Design review of an antibody Fv against a Microviridae nonstructural protein

The target was a nonstructural protein from Microviridae sp., possibly a single domain of it. Its binding site spanned helices, strands and adjoining loops.

Target sequence: MQKVICSVRDITANVYSNPFTSQNVQTAMRDFAHACRDEASQLFKNPEDFQLFQLGTFDDDLGVIVGSEPKLVANATQFSLSKGE

Starting heavy and light chains: VH: DVQLQESGPSLVKPSQTLSLTCSVTGDSITNSAWSWIRKFPGNRLEYMGYVFDEEFLRYNPSLKSRISITRDTSKNQYYLDLNSVTTEDTATYYCANGNFEYWGQGTLVTVSA VL: DIVLTQSPATLSVTPGNSVSLSCRASQSARLNLHWYQQKSHESPRLLIKYANQRNSGIPSRFRGRGRGTRFRLSINSVETEDFGMYFCQQLSKLPYTFGGGTKLEIK

The predicted pose of the binder on its target:
Amino acid sequence: MQKVICSVRDITANVYSNPFTSQNVQTAMRDFAHACRDEASQLFKNPEDFQLFQLGTFDDDLGVIVGSEPKLVANATQFSLSKGE
Amino acid sequence: DVQLQESGPSLVKPSQTLSLTCSVTGDSITNSAWSWIRKFPGNRLEYMGYVFDEEFLRYNPSLKSRISITRDTSKNQYYLDLNSVTTEDTATYYCANGNFEYWGQGTLVTVSA
Amino acid sequence: DIVLTQSPATLSVTPGNSVSLSCRASQSARLNLHWYQQKSHESPRLLIKYANQRNSGIPSRFRGRGRGTRFRLSINSVETEDFGMYFCQQLSKLPYTFGGGTKLEIK
Repeated sequence: MQKVICSVRDITANVYSNPFTSQNVQTAMRDFAHACRDEASQLFKNPEDFQLFQLGTFDDDLGVIVGSEPKLVANATQFSLSKGE
Repeated sequence: DVQLQESGPSLVKPSQTLSLTCSVTGDSITNSAWSWIRKFPGNRLEYMGYVFDEEFLRYNPSLKSRISITRDTSKNQYYLDLNSVTTEDTATYYCANGNFEYWGQGTLVTVSA
Repeated sequence: DIVLTQSPATLSVTPGNSVSLSCRASQSARLNLHWYQQKSHESPRLLIKYANQRNSGIPSRFRGRGRGTRFRLSINSVETEDFGMYFCQQLSKLPYTFGGGTKLEIK
């Protein structure tokens, strides 16, 4: 099965999180969106700082990672709630 | 190579609903949030909103309950419905992906009696 | 809403000269600012992402800088294909507002 490898970038610090896998981009985006609404998360507290990127793929049958140029998938500000919503 | 194309009527009468379709090729629409933007006469651009899925979507408060953005993953299309239009809704309408790297060509919609 | 004010409204330049366009935000957008070029009868073309990152395929003569409330787009040695409208957009807070644009025209 081919999974996606993703990372959350902190734009201000210009650093990527430890990478993680997800079933597909849609699942990664949904998990990211829920994290943006979790009051304990940094994505909720500072959405302007965080982006979700896809870095490559991982084939869990073959044990092969294929990297790619980082592809922006979503901004945390897309999913954050503002007051009065 | 991702491509977006708007389609729909070029003329809509006041009080009717403006309905547009954005057709996406080259990628699945499940891989992004998808936006509508419009450009009024006089070069003013307005962000209208986006849809990712039925839980995660947002609309510009200036459009309030008049706007609906939906998608159909089986057709790889997403849609704009703008209710109760007036001549002030005359604009060129663009679809774009969530990070604004890909835009459609735009479609001019005139609201006129 | 975050208001973006672009200046000047019109900028006349002889090809080969360099220019700088301004975008000012009513509140901090941090680095969350895009620059677009739009020519007549075309869709917007994303030039600069997140204040200072050139989009794929954009010539190196385009450079973005700034953060917070003050941003600039520089075009070194303007070419004839560069004339048109330039817009900034903030992505810090929904709705993702746009500036009013700068028209770059031949002198």

Numbering ran sequentially along each chain. The target offered nonpolar surface at Met29, Leu72 to Ala74 and Phe79, polar groups at Asn75, Thr77 and Gln78, and charges including Arg30, Glu48 and Asp49. All structures and binding changes described here were computed predictions, not experimental observations. Each step was built on, and compared with, the best design so far, called the reference.

Step 1 combined heavy p.Asn31Leu and p.Phe56Tyr. The asparagine in CDR-H1 had rested on target Val25, and the phenylalanine in CDR-H2 on target Ala33, His34, Arg37 and Phe79. The pair was predicted to impair binding severely. No reliable complex emerged, leaving the cause unclear.

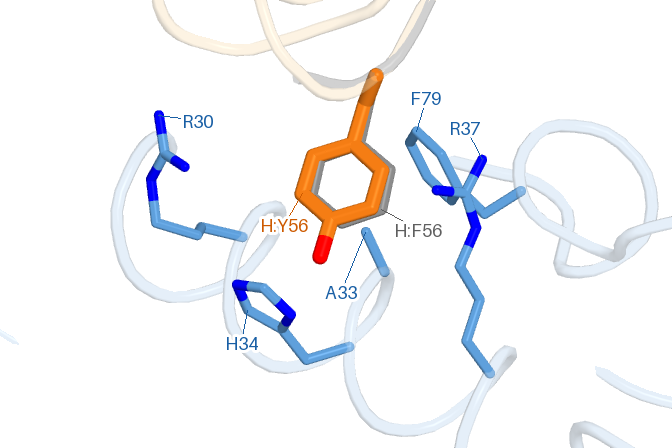
Heavy p.Phe56Tyr is overlaid on the earlier pose near target His34, Arg37 and Phe79, with the old side chain gray, the new one orange and target residues blue. Only one of the repeated predictions is pictured each time, with dashes for its possible hydrogen bonds; the text counts only contacts that most of the models share.

Step 2 made heavy p.Asn99Leu and light p.Tyr96Phe, in the CDR3 loops. The asparagine had touched target Leu72 and hydrogen-bonded to its backbone, while the tyrosine had packed and hydrogen-bonded at target Thr77 and Gln78. These changes were predicted to improve binding and entered the reference. The leucine lay across target Leu72, Val73 and Ala74, and the phenylalanine kept the ring's packing. Covering the nonpolar strand probably outweighed the lost hydrogen bonds, though neither change was tested alone.

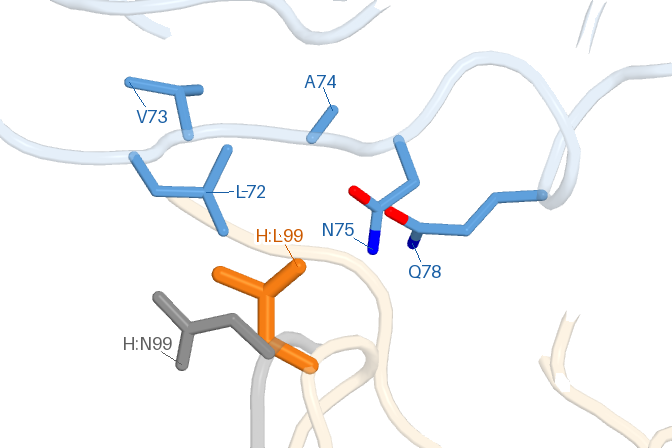
Heavy p.Asn99Leu is shown with target Leu72, Val73 and Ala74.

Step 3 paired heavy p.Phe56Tyr with light p.Phe96Ile. The heavy ring had lain against target Ala33, His34, Arg37 and Phe79, the light ring against target Thr77 and Gln78. Binding was predicted to diminish sharply. The variant could not be placed with confidence, so contacts offered no explanation.

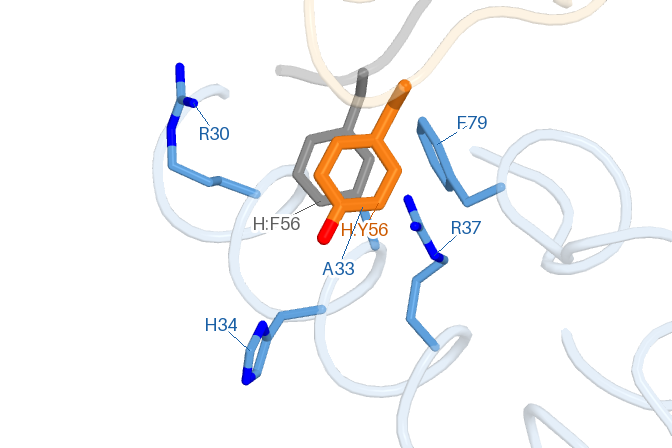
Heavy p.Phe56Tyr is shown with target Ala33, His34, Arg37 and Phe79.

Step 4 introduced heavy p.Ala33Trp, in CDR-H1, and light p.Phe96His. The alanine had grazed target Met29 and Gln78, and the phenylalanine had covered target Thr77 and Gln78. Together they were predicted to impair binding greatly. The tryptophan reached target Met29, Val73, Ala74 and Gln78, but the histidine only brushed target Thr77, and heavy Asn31 and Leu99 lost packing. Crowding by the indole, loss of the phenyl ring, or both may have been responsible.

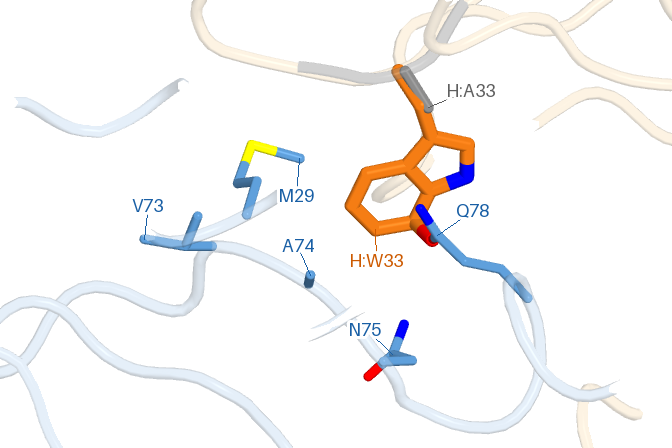
Heavy p.Ala33Trp appears beside target Met29, Val73, Ala74 and Gln78.

Step 5 made heavy p.Ser32Lys, p.Asp53Tyr and p.Arg58Ile. The serine had skimmed target Met29, and the aspartate had formed a salt bridge with target Arg30. The arginine, though near target Arg37, had bonded to target Ser80, Ser82 and Glu85. The set was predicted to diminish binding steeply. No dependable pose resulted, so blaming the removed charge pairs remained conjecture.

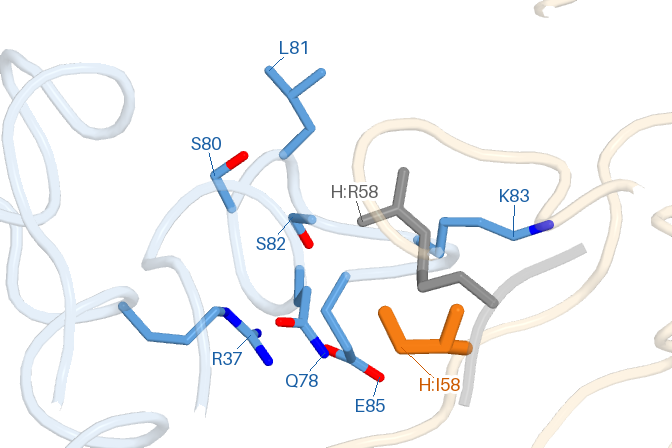
Heavy p.Arg58Ile is drawn with target Arg37, Ser80, Ser82 and Glu85.

Step 6 joined heavy p.Glu55Arg and p.Leu99Met with light p.Phe96Asn. The glutamate had engaged target Arg30 and His34, the leucine target Leu72 to Ala74, and the phenylalanine target Thr77 and Gln78. Predicted binding was badly impaired. Although the methionine extended to target Asn75 and Gln78, the arginine faced the like charge of target Arg30, and the asparagine held no stable contact. Repulsion and lost ring packing plausibly outweighed the gains.

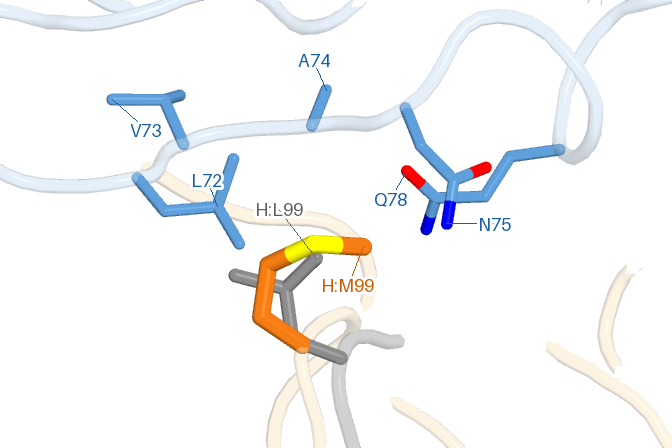
Heavy p.Leu99Met is shown with target Leu72 to Asn75 and Gln78.

Step 7 tested light p.Leu91Ile in CDR-L3, where the backbone had hydrogen-bonded to target Thr77. Binding was predicted to stay about the same, and the reference stood. The bond persisted, presumably because it did not rely on the side chain.

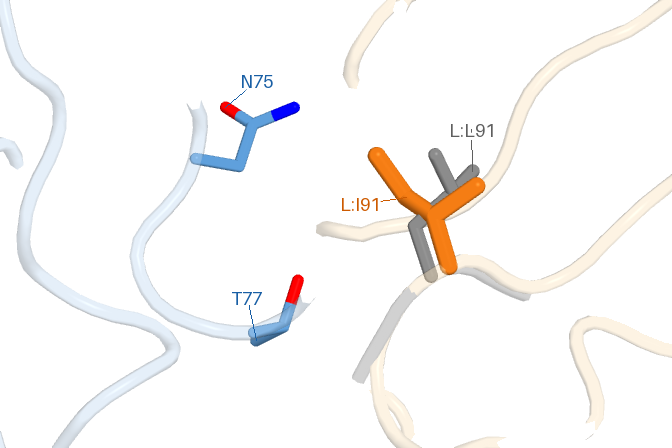
Light p.Leu91Ile appears beside target Asn75 and Thr77.

Step 8 combined heavy p.Arg58Trp and p.Gly98Tyr with light p.Ser92Thr. The arginine had bonded to target Ser80, Ser82 and Glu85, the glycine had grazed target Gln78, and the serine had hydrogen-bonded to target Glu48. The combination was predicted to diminish binding. The tyrosine gained target Met29, Val73, Ala74 and Gln78, but heavy Leu99 lost target Val73 and Ala74, and the arginine's and serine's bonds vanished. The new packing seemed partly to replace existing packing.

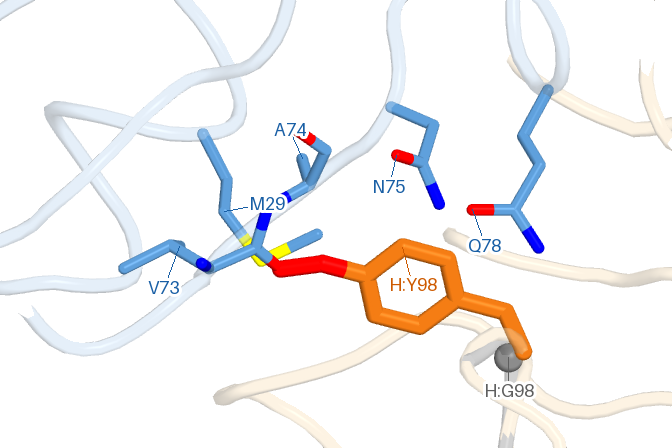
Heavy p.Gly98Tyr is drawn with target Met29, Val73, Ala74 and Gln78.

Step 9 made heavy p.Ala33Val and light p.Phe96Ile. The alanine had scarcely reached target Met29 and Gln78, while the ring had rested on target Thr77 and Gln78. This was predicted to impair binding. The valine met target Phe79, but the isoleucine found no lasting partner, and heavy Glu55 lost its salt bridge. As with histidine and asparagine, isoleucine appeared a poor substitute for the phenyl ring.

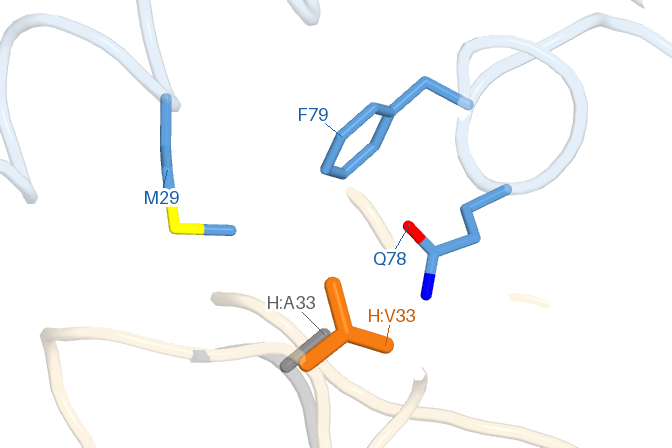
Heavy p.Ala33Val is shown with target Met29, Gln78 and Phe79.

Step 10 brought together heavy p.Phe52Tyr, light p.Arg30Pro and light p.Tyr50Glu. The phenylalanine had touched target Met29, Arg30 and Phe79, the arginine target Glu48 and Asp49, and the tyrosine target Leu72 and Asn75. The changes were predicted to diminish binding greatly. Heavy Tyr52 hydrogen-bonded to the backbone of target Arg30, but the proline gave up the salt bridge to target Asp49, and the glutamate packed only against target Gln51. The light-chain losses may have contributed.

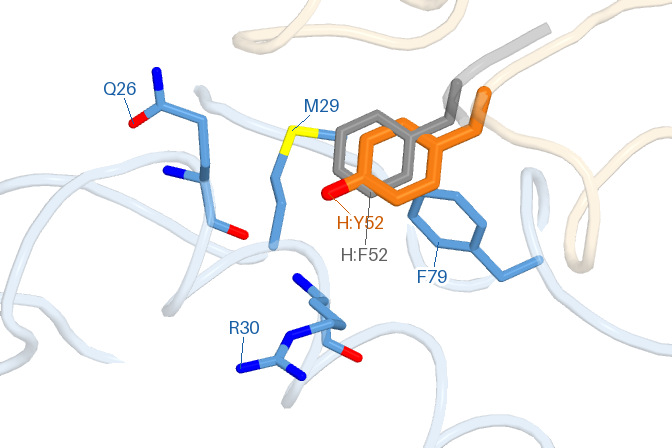
Heavy p.Phe52Tyr appears beside target Met29, Arg30 and Phe79.

Step 11 tested heavy p.Asp53Ile in CDR-H2, replacing a salt-bridge partner of target Arg30. It was predicted to boost binding and became the reference. The isoleucine packed against target Gln26 and Arg30, and heavy Phe52 and Arg71 also reached that glutamine, although heavy Glu55 lost its salt bridge. Packing along these long side chains apparently compensated for the lost charge pairing.

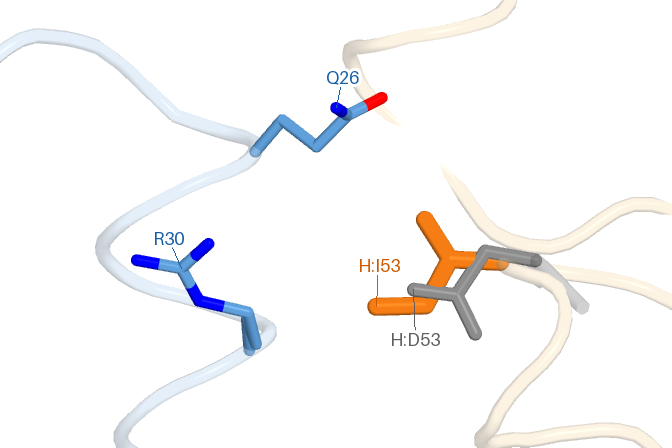
Heavy p.Asp53Ile is drawn with target Gln26 and Arg30.

Step 12 tested heavy p.Asn31Leu, where the asparagine had leaned on target Val25. The change was predicted to impair binding severely. The leucine touched the same valine, so contacts did not explain the loss, but this change might have sufficed to cause the result of step 1.

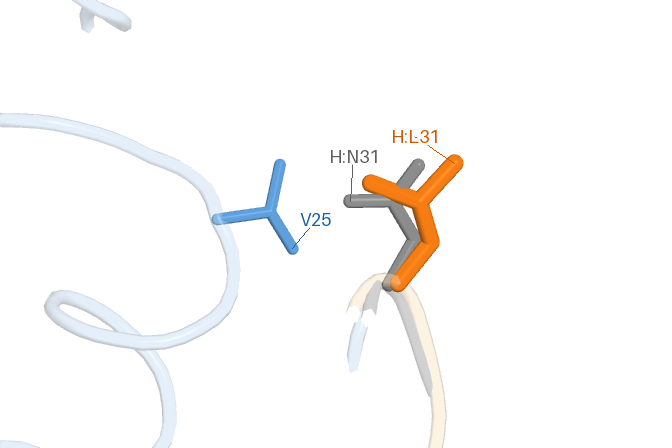
Heavy p.Asn31Leu is shown with target Val25.

Step 13 combined heavy p.Ala33Ile, heavy p.Ile53Asp and light p.Asn32Tyr, the last in CDR-L1. The alanine had brushed target Met29 and Gln78, the isoleucine had packed against target Gln26 and Arg30, and the asparagine had grazed target Glu48. Binding was predicted to improve, and all three were carried forward. Heavy Ile33 nestled against target Met29, Gln78 and Phe79, and the restored aspartate regained its salt bridge. Light Tyr32 covered target Glu48, Asn75 and Thr77 and hydrogen-bonded to the glutamate's backbone. Filling loosely occupied space probably helped, though no change was isolated.

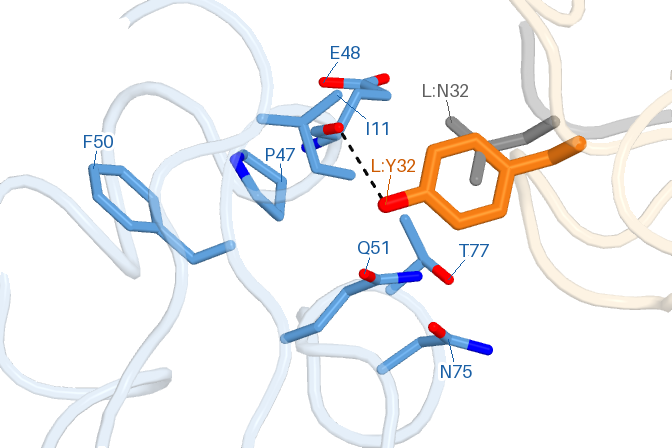
Light p.Asn32Tyr appears beside target Glu48, Asn75 and Thr77.

Step 14 made heavy p.Leu57Lys with light p.Ala29Val and p.Arg30Lys. Only the arginine had held steady contacts, with target Thr12, Glu48 and Asp49. Predicted binding was essentially unchanged, and the reference was retained. The lysine lost the hydrogen bond to the threonine but kept the packing and salt bridge, suggesting that either positive residue could serve.

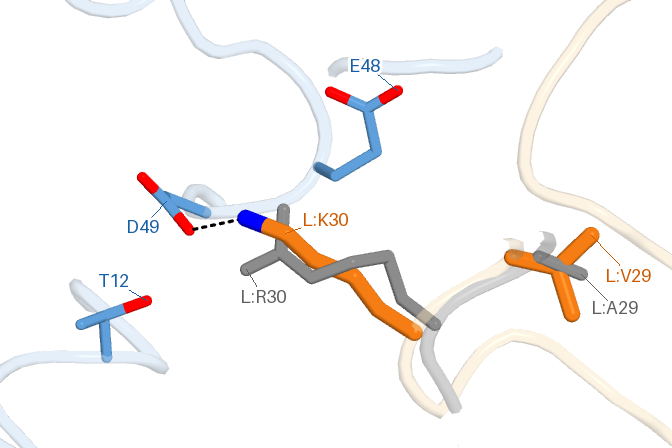
Light p.Arg30Lys and p.Ala29Val are drawn with target Thr12, Glu48 and Asp49.

Step 15 joined heavy p.Asn31Asp and p.Tyr50Arg with light p.Leu94Ile. The asparagine had touched target Val25, the tyrosine had hydrogen-bonded to the backbone of target Gln78, and the leucine had skimmed target Thr77, Gln78 and Ser80. The set was predicted to diminish binding sharply. Contacts hardly changed and did not account for this, although partly burying new charges was a possible cost.

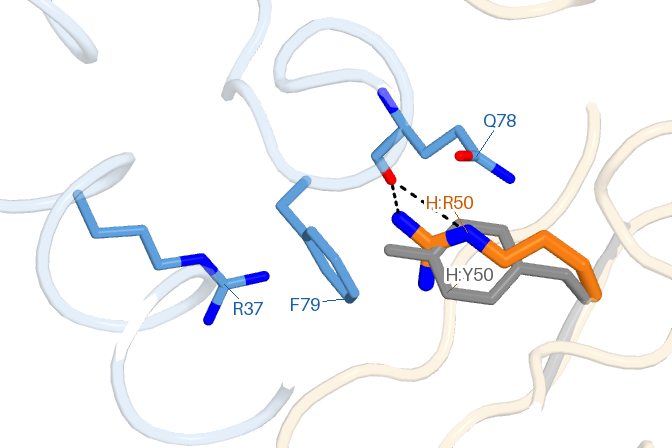
Heavy p.Tyr50Arg is shown with target Arg37, Gln78 and Phe79.

The best design came from step 13 and was predicted to bind far better than the start. It carried heavy p.Ala33Ile and p.Asn99Leu with light p.Asn32Tyr and p.Tyr96Phe.

Final sequences: VH: DVQLQESGPSLVKPSQTLSLTCSVTGDSITNSIWSWIRKFPGNRLEYMGYVFDEEFLRYNPSLKSRISITRDTSKNQYYLDLNSVTTEDTATYYCANGLFEYWGQGTLVTVSA VL: DIVLTQSPATLSVTPGNSVSLSCRASQSARLYLHWYQQKSHESPRLLIKYANQRNSGIPSRFRGRGRGTRFRLSINSVETEDFGMYFCQQLSKLPFTFGGGTKLEIK

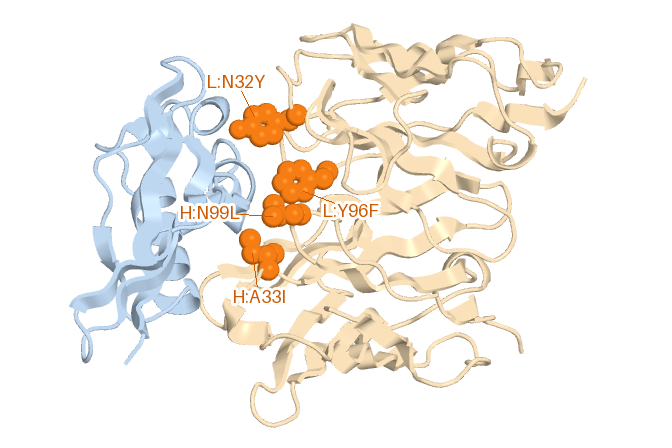
The whole final complex shows the target in pale blue, the binder in pale orange and side chains that differ from the start as orange spheres.

Overall, the predictions favored medium-sized nonpolar side chains at heavy 33 and 99, facing target Met29, Phe79 and Leu72, along with aromatic rings at light 32 and 96, near target Thr77 and Gln78. These preferences came from combined changes. The favored designs also kept rings at heavy 50, 52 and 56 and light 50, and matched target Arg30, Glu85 and Asp49 with heavy Glu55, heavy Arg58 and a positive residue at light 30, respectively. Heavy 53 accepted aspartate, but isoleucine was preferred in the direct comparison.

The clearest change to avoid was heavy p.Asn31Leu. With less certainty, the predictions disfavored heavy p.Phe56Tyr, replacing light Phe96 with histidine, isoleucine or asparagine, placing positive charge beside target Arg30, and adding bulky rings at heavy 33 or 98, where extra contacts came with losses nearby.